# Design review: a minibinder for a Legionellales Xcc1710-like domain

The starting design was a 92-residue minibinder directed at an Xcc1710-like domain-containing protein from Legionellales. All structures and changes in binding described here came from computation, not experiment.

Target sequence: MQLSLDTGNGNYRIRAYEPGNITINNDHYQSSMIVTPKQLVSDWPPQTIAELLTAHLQDLLIDKPEVILLGTGSQCVFPEQDVLAPIRTQQIGLEIMDTAAACRTFNVLMAEGRQVVAGLIIR

Starting binder: GEIVDVELDPSLSKALKELYEHVLEYGESKVRNVKDENGNYLYFTALIKVGDEAYLSVEIYGPDPTVFPDAYVLRMKKSEVKKLYDEYFKNQ

Predicted complex (target, then binder):
Amino acid sequence: MQLSLDTGNGNYRIRAYEPGNITINNDHYQSSMIVTPKQLVSDWPPQTIAELLTAHLQDLLIDKPEVILLGTGSQCVFPEQDVLAPIRTQQIGLEIMDTAAACRTFNVLMAEGRQVVAGLIIR
Amino acid sequence: GEIVDVELDPSLSKALKELYEHVLEYGESKVRNVKDENGNYLYFTALIKVGDEAYLSVEIYGPDPTVFPDAYVLRMKKSEVKKLYDEYFKNQ
């Protein structure tokens, strides 16, 4: 099977994640964050999926995303539907996964030049 | 990026075949990780819809699942999944 070596294209490459620590490029972050092709928003309030509120989902509507990734922390946890309603009404794809998976998926979509927004819950 | 030939071990080849079959039947996939025989993590990116496109990738990472180095990647669009399935699995 033929594969290509992907060295990452775009402004940001997520290099590492474990609960409590995200590494982007050469910088380390200890709080939940939002990552887009254009910017990093540190100190996103929900540090665990249990803290996620509807208002936090609205924070992910920055930079006109084609798709939103929600990293739910160390485990994949699906929020209640009413929490997700602001995004579901926007005709934007929403993909929910654990944060490690969201980091890897962000890198793929960034390398494809897509308008992705990732909300990364750190714990 | 550099094109390389990768031979998948039997358990990973089976997992990839089942993922392709699931995408063809249901139009969706789920994120998965497996370990190869050398202890490397192989990651399957979900079938992510972006506009009118959908992406699935297979990525090969080293033995530390917390680190995401440069990866050897197979990317495919949803429209190509049937072609690739037939090419890789139908004649086996």

The binder's first and fifth strands flanked the target's N-terminal strand, forming backbone hydrogen bonds along target Met1 to Asp6. Its third and fourth strands lay against the target helix bearing Arg104, Thr105 and Val108. A binder loop placed Phe68 between that helix and target residues Ile14 to Tyr17.

## The sheet against the target helix

Alanine in place of Ser57, in the binder's fourth strand, made predicted binding much stronger. Both side chains rested against target Val108, so the likely benefit was removing a hydroxyl that is costly to bury against a nonpolar surface. Elsewhere, binder Gly1, Asp5 and Ser29 gained hydrogen bonds to the target, while binder Arg75 lost its salt bridge to target Asp6. This variant became the current lead.

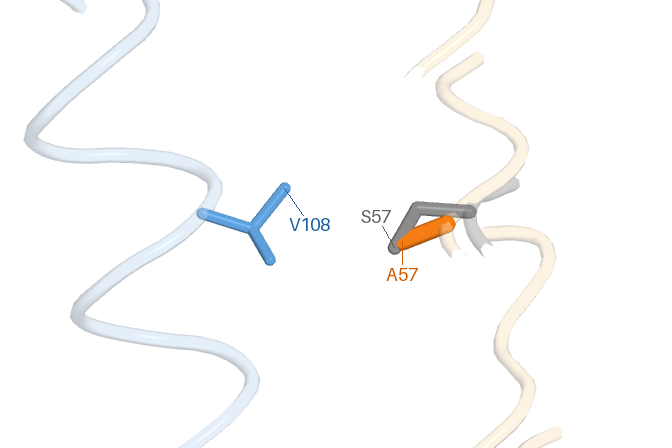
Alanine in place of Ser57 beside target Val108, with the old side chain gray, the new one orange and the target blue. The close-ups each come from a single predicted structure, whose polar contacts are dashed; the text follows the consensus of the predictions, so the two can differ.

A variant with isoleucine in place of Val31, arginine in place of Tyr55 and leucine in place of Val73, all in strands, scored far below the current lead. Tyr55 had lain against target Leu109, Glu112 and Arg114, hydrogen bonding to the last. Arginine formed a salt bridge with target Glu112, but gave up the other packing and brought positive charge near target Arg114. Ile31 added contact with target Ala101, and Leu73 lost touch with target Glu112. Losing the tyrosine was a plausible cause, though not an isolated one.

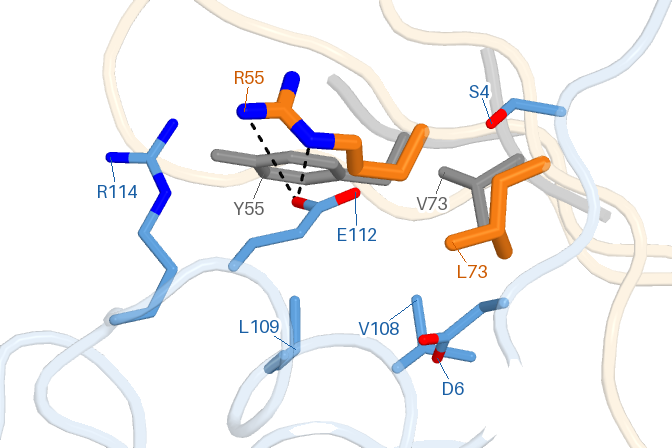
Leucine in place of Val73 and arginine in place of Tyr55, with target Asp6, Val108, Leu109, Glu112 and Arg114.

## The N-terminal strand pairing and the Phe68 loop

With phenylalanine in place of both Glu2 and Val6, and aspartate in place of loop residue Gly51, the predicted effect was strongly negative. No reliable bound arrangement emerged. In the current lead, the backbones of Glu2 and Val6 paired with target Leu5 and Met1, the valine touched target Leu3, and Gly51 grazed target Arg114. Bulky rings may have disturbed the strand pairing, or the loop may have needed glycine's flexibility.

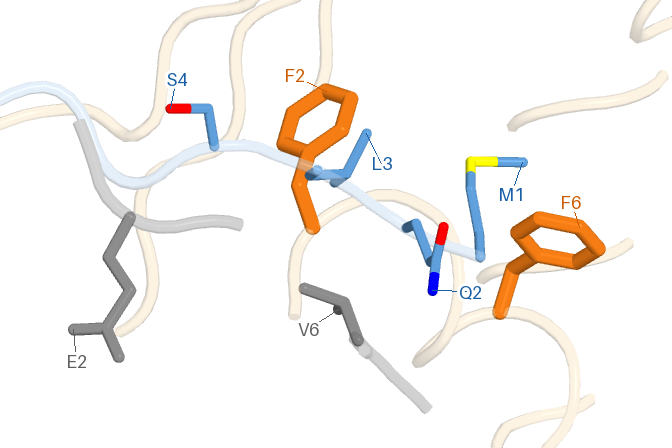
Phenylalanine in place of Glu2 and Val6, overlaid on the earlier pose beside target Met1 to Ser4.

Tryptophan in place of Tyr55, valine in place of Glu59 and lysine in place of Phe68 came out far behind in the prediction, leaving the binder's placement uncertain. Each removed a well-engaged side chain: the tyrosine hydrogen bonded to target Arg114, the fourth-strand glutamate paired with target Arg104, and the phenylalanine nestled among target Ile14 to Tyr17, Cys103 and Arg104. This variant could not separate their effects.

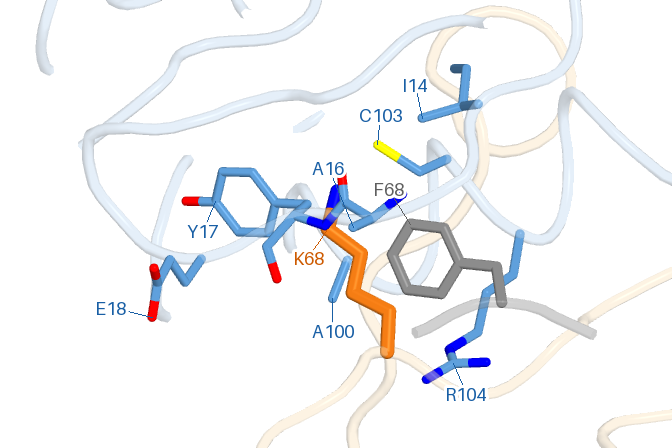
Lysine in place of Phe68, overlaid on the earlier pose among target Ile14, Ala16, Tyr17, Cys103 and Arg104.

Predicted binding was much weaker with asparagine in place of Pro69. The proline's backbone had hydrogen bonded to target Arg13, whereas asparagine made no consistent contact. Binder Gly1, Asp5 and Leu8 also lost contacts with the target's N-terminal strand. Proline restricts backbone motion, so it may have held this loop in shape beside binder Phe68.

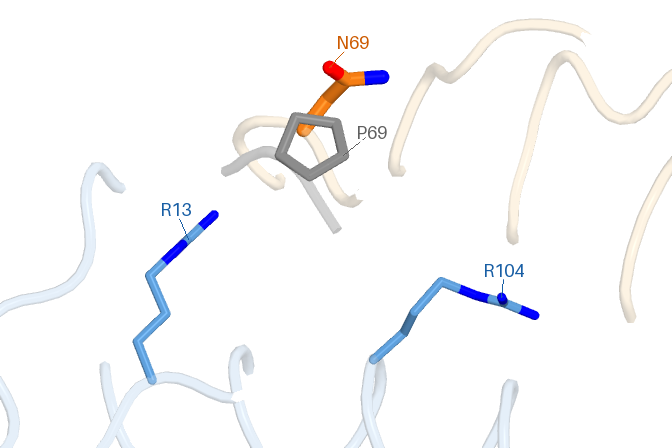
Asparagine in place of Pro69, with target Arg13 and Arg104.

Alanine in place of Pro65, glutamate in place of Thr66 and leucine in place of Tyr72 underperformed badly in silico, and the complex could not be modelled with confidence. The two original loop residues had made backbone hydrogen bonds to target Arg104 and Tyr17, while Tyr72, in the fifth strand, covered target Leu3 and Leu5. A looser loop and a smaller nonpolar surface could both have contributed.

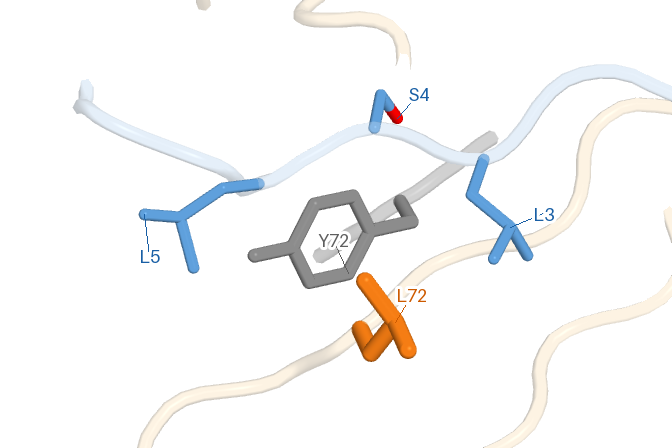
Leucine in place of Tyr72, with target Leu3, Ser4 and Leu5.

Glutamate in place of the binder's Val67 scored far below the current lead. This loop valine had only brushed target Arg15, Ala16 and Arg104, and glutamate was similarly peripheral. Binder Gly1, Asp5 and Val31 lost contacts while Ile3, Tyr43 and Phe68 gained others. The local contacts did not explain so large a drop.

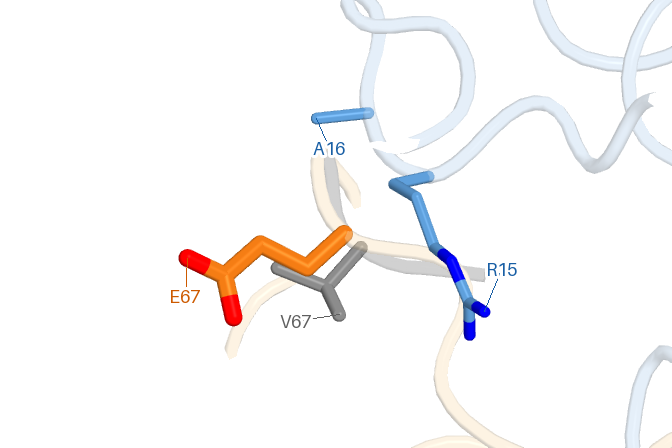
Glutamate in place of binder Val67, with target Arg15 and Ala16.

The predicted effect of valine in place of Ile3, asparagine in place of Val67 and glutamine in place of Arg75 was strongly negative, with no dependable docking. Ile3, in the first strand, had leaned on target Gln2, while Val67 and the fifth-strand Arg75 made only glancing contact. Such modest interactions offered no clear explanation.

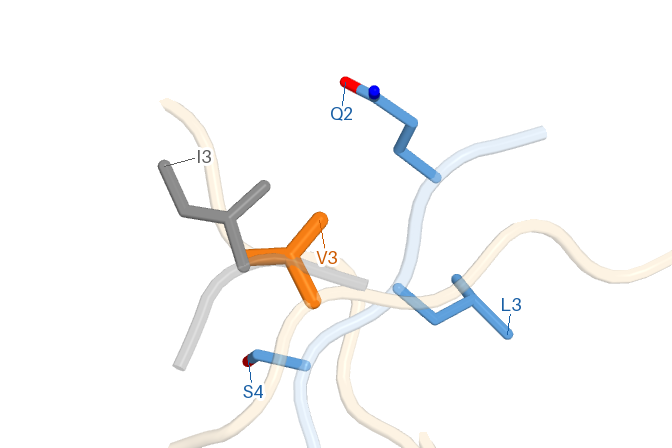
Valine in place of Ile3, with target Gln2, Leu3 and Ser4.

## Around target Glu95 and Arg104

Glutamate in place of Ser29, in a binder loop, made predicted binding much weaker. Serine had touched target Glu95 and hydrogen bonded to it. The variant had no trustworthy bound structure, but a longer, negatively charged side chain would probably have been repelled by that carboxylate.

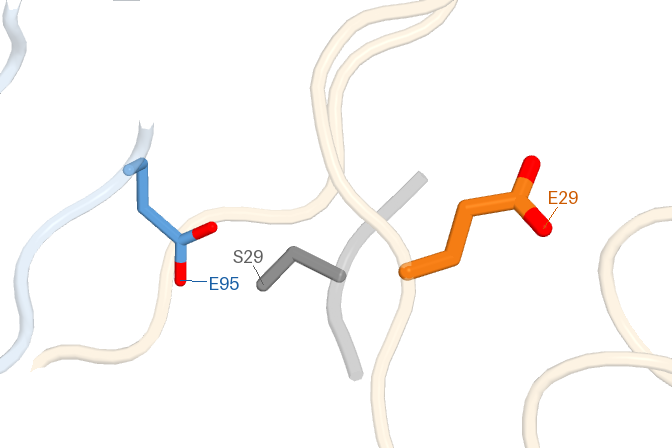
Glutamate in place of Ser29, overlaid on the earlier pose beside target Glu95.

Isoleucine in place of Pro69 fell far behind in the prediction. Where proline had offered a backbone hydrogen bond to target Arg13, the binder now lacked any well-defined position. A nonpolar side chain was apparently no substitute for proline's ring.

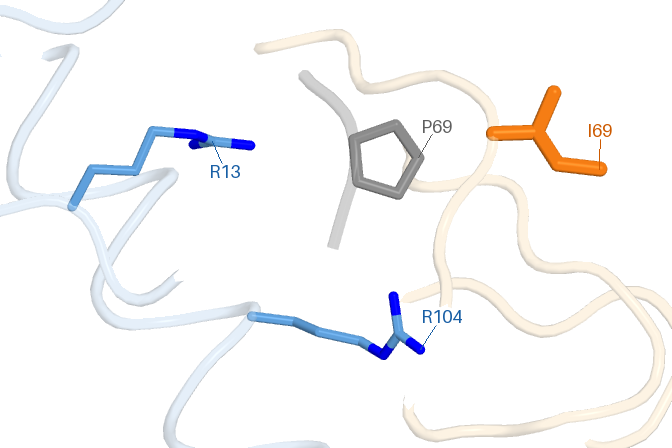
Isoleucine in place of Pro69, overlaid on the earlier pose with target Arg13 and Arg104.

A variant combining phenylalanine in place of Ile3, methionine in place of Phe68 and isoleucine in place of Val73 greatly underperformed in silico and gave no convincing complex. Ile3 had contacted target Gln2, and Val73 had sat against target Asp6, Val108 and Glu112. Larger residues may have crowded these strand positions, and flexible methionine may have filled the Phe68 pocket less well than a flat ring.

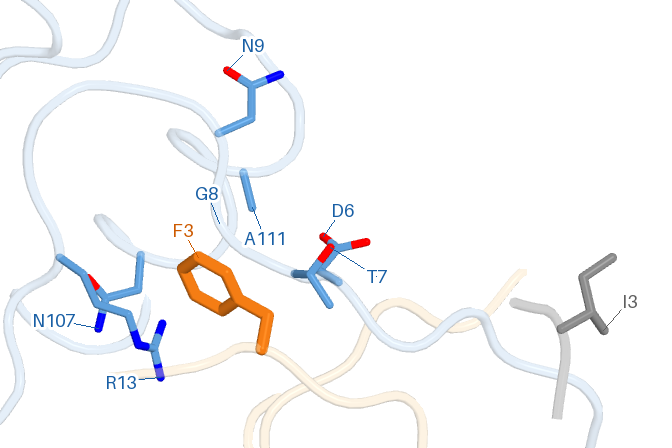
Phenylalanine in place of Ile3, overlaid on the earlier pose with target Asp6 to Asn9, Arg13, Asn107 and Ala111.

Glycine in place of Ser29, histidine in place of Phe44 and arginine in place of Tyr61 scored about level with the current lead and were not carried forward. Glycine hydrogen bonded to target Glu95 through its backbone. Histidine, in the third strand, lost phenylalanine's contact with target Ala101 but stayed against target Arg104 and added a hydrogen bond to it. The loop arginine traded tyrosine's packing against that same residue for a nearby like charge. Gains and losses may have cancelled, or each may have been small.

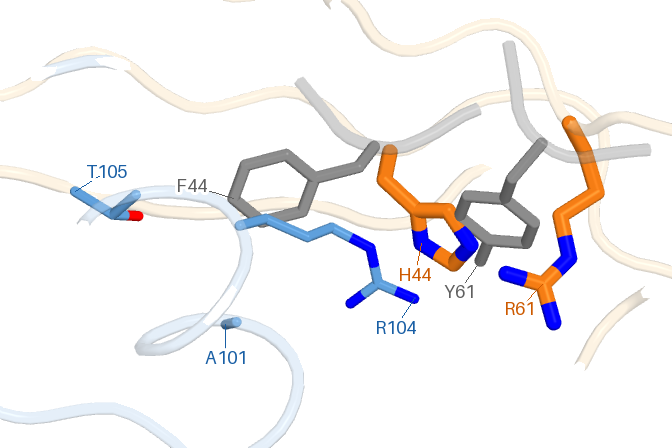
Histidine in place of Phe44 and arginine in place of Tyr61, with target Ala101, Arg104 and Thr105.

## The loop along target Arg13 to Tyr17

Lysine in place of Phe68, this time alone, had a strongly negative predicted effect, and no reliable binding mode was found. The ring had occupied a pocket lined by target Ile14, Ala16, Tyr17 and Cys103 and flanked by target Arg15 and Arg104. Lysine presumably sacrificed that packing while bringing positive charge between arginines. This substitution could by itself have accounted for the earlier combination that contained it.

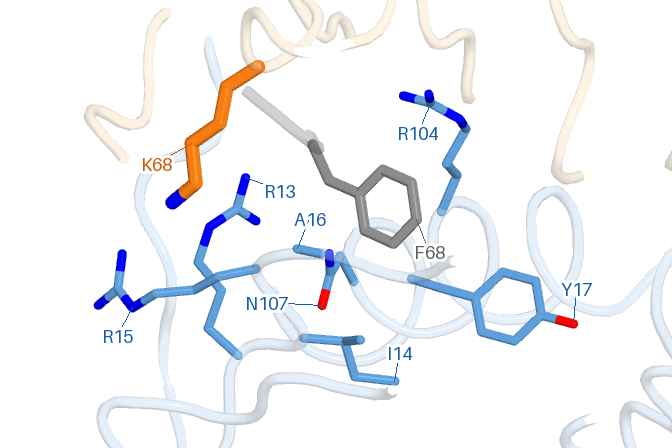
Lysine in place of Phe68, overlaid on the earlier pose with target Arg13 to Tyr17, Arg104 and Asn107.

Aspartate in place of Asn33, serine in place of Thr66 and glutamate in place of Val67 came out ahead in the prediction, and this variant became the current lead. Position 33, in the second strand, made no consistent target contact before or after. Serine kept the backbone hydrogen bond to target Tyr17, and glutamate, like valine, only skimmed the surface. Binder Ile3 gained contact with target Ser4, and binder Phe68 with target Ala100. Both contacts had also appeared when Glu67 alone scored poorly, so they did not explain the gain. The glutamate's effect seemed to depend on its companions, and no single substitution could be credited.

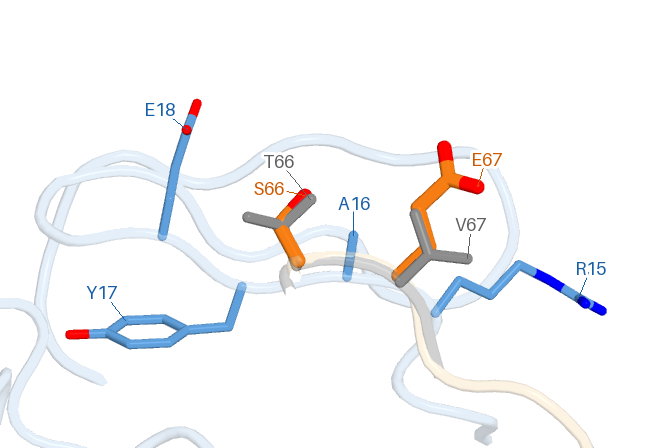
Serine in place of Thr66 and glutamate in place of Val67, with target Arg15 to Glu18.

Tryptophan in place of Pro69 scored far below this new lead. The binder could not be placed with confidence, leaving the fate of the backbone bond to target Arg13 unknown. The large indole may have crowded a loop that had also lost proline's constraint.

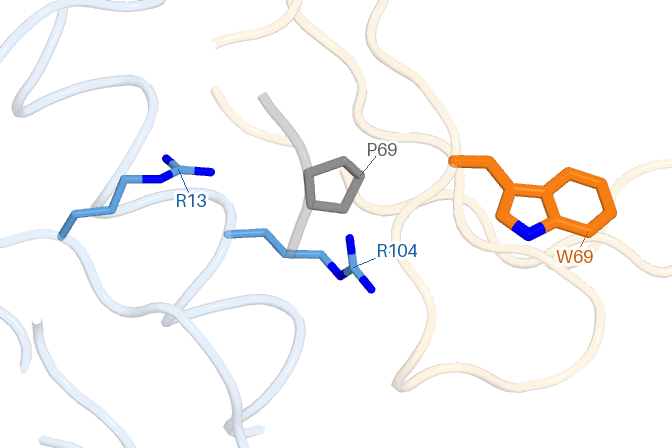
Tryptophan in place of Pro69, overlaid on the earlier pose with target Arg13 and Arg104.

Asparagine in place of Pro69, repeated on the current lead, made predicted binding weaker. Here the backbone hydrogen bond to target Arg13 survived, but binder Phe68 lost contact with target Ala100, and binder Ile48 with target Leu109. This suggested that proline's value went beyond that bond, probably to the shape of the loop.

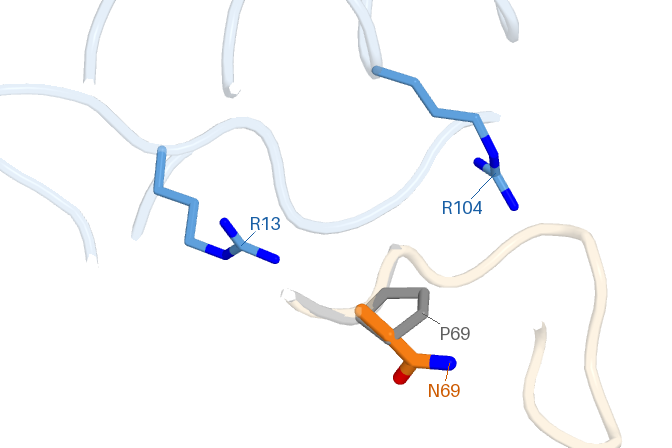
Asparagine in place of Pro69, beside target Arg13 and Arg104.

## The interface as a whole

The best design carried Asp33, Ala57, Ser66 and Glu67. Its predicted binding was much stronger than the starting design's, and its interface was modelled with confidence.

Final binder: GEIVDVELDPSLSKALKELYEHVLEYGESKVRDVKDENGNYLYFTALIKVGDEAYLAVEIYGPDPSEFPDAYVLRMKKSEVKKLYDEYFKNQ

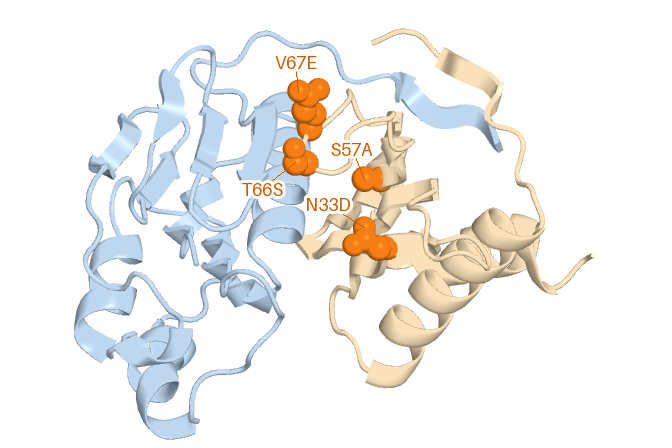
The final complex, with the target pale blue, the binder pale orange and side chains that differ from the start as orange spheres.

The predictions favored a binder that paired its backbone along both sides of the target's N-terminal strand and covered target Met1, Leu3 and Leu5 with nonpolar side chains such as Val6, Leu8 and Tyr72. Against the helix, the clearest preference was for small, nonpolar alanine over serine at binder position 57, facing target Val108. Binder Tyr55 and Glu59 complemented target Arg114 and Arg104, although they were changed only alongside other residues.

In the binder's loop, the predictions favored phenylalanine in the pocket at position 68 and proline at 69, with Glu67 favored only together with Asp33 and Ser66. They argued against positive charge at 68, against asparagine, isoleucine or tryptophan at 69, and against glutamate at 29, where a small, neutral residue appeared to suit target Glu95.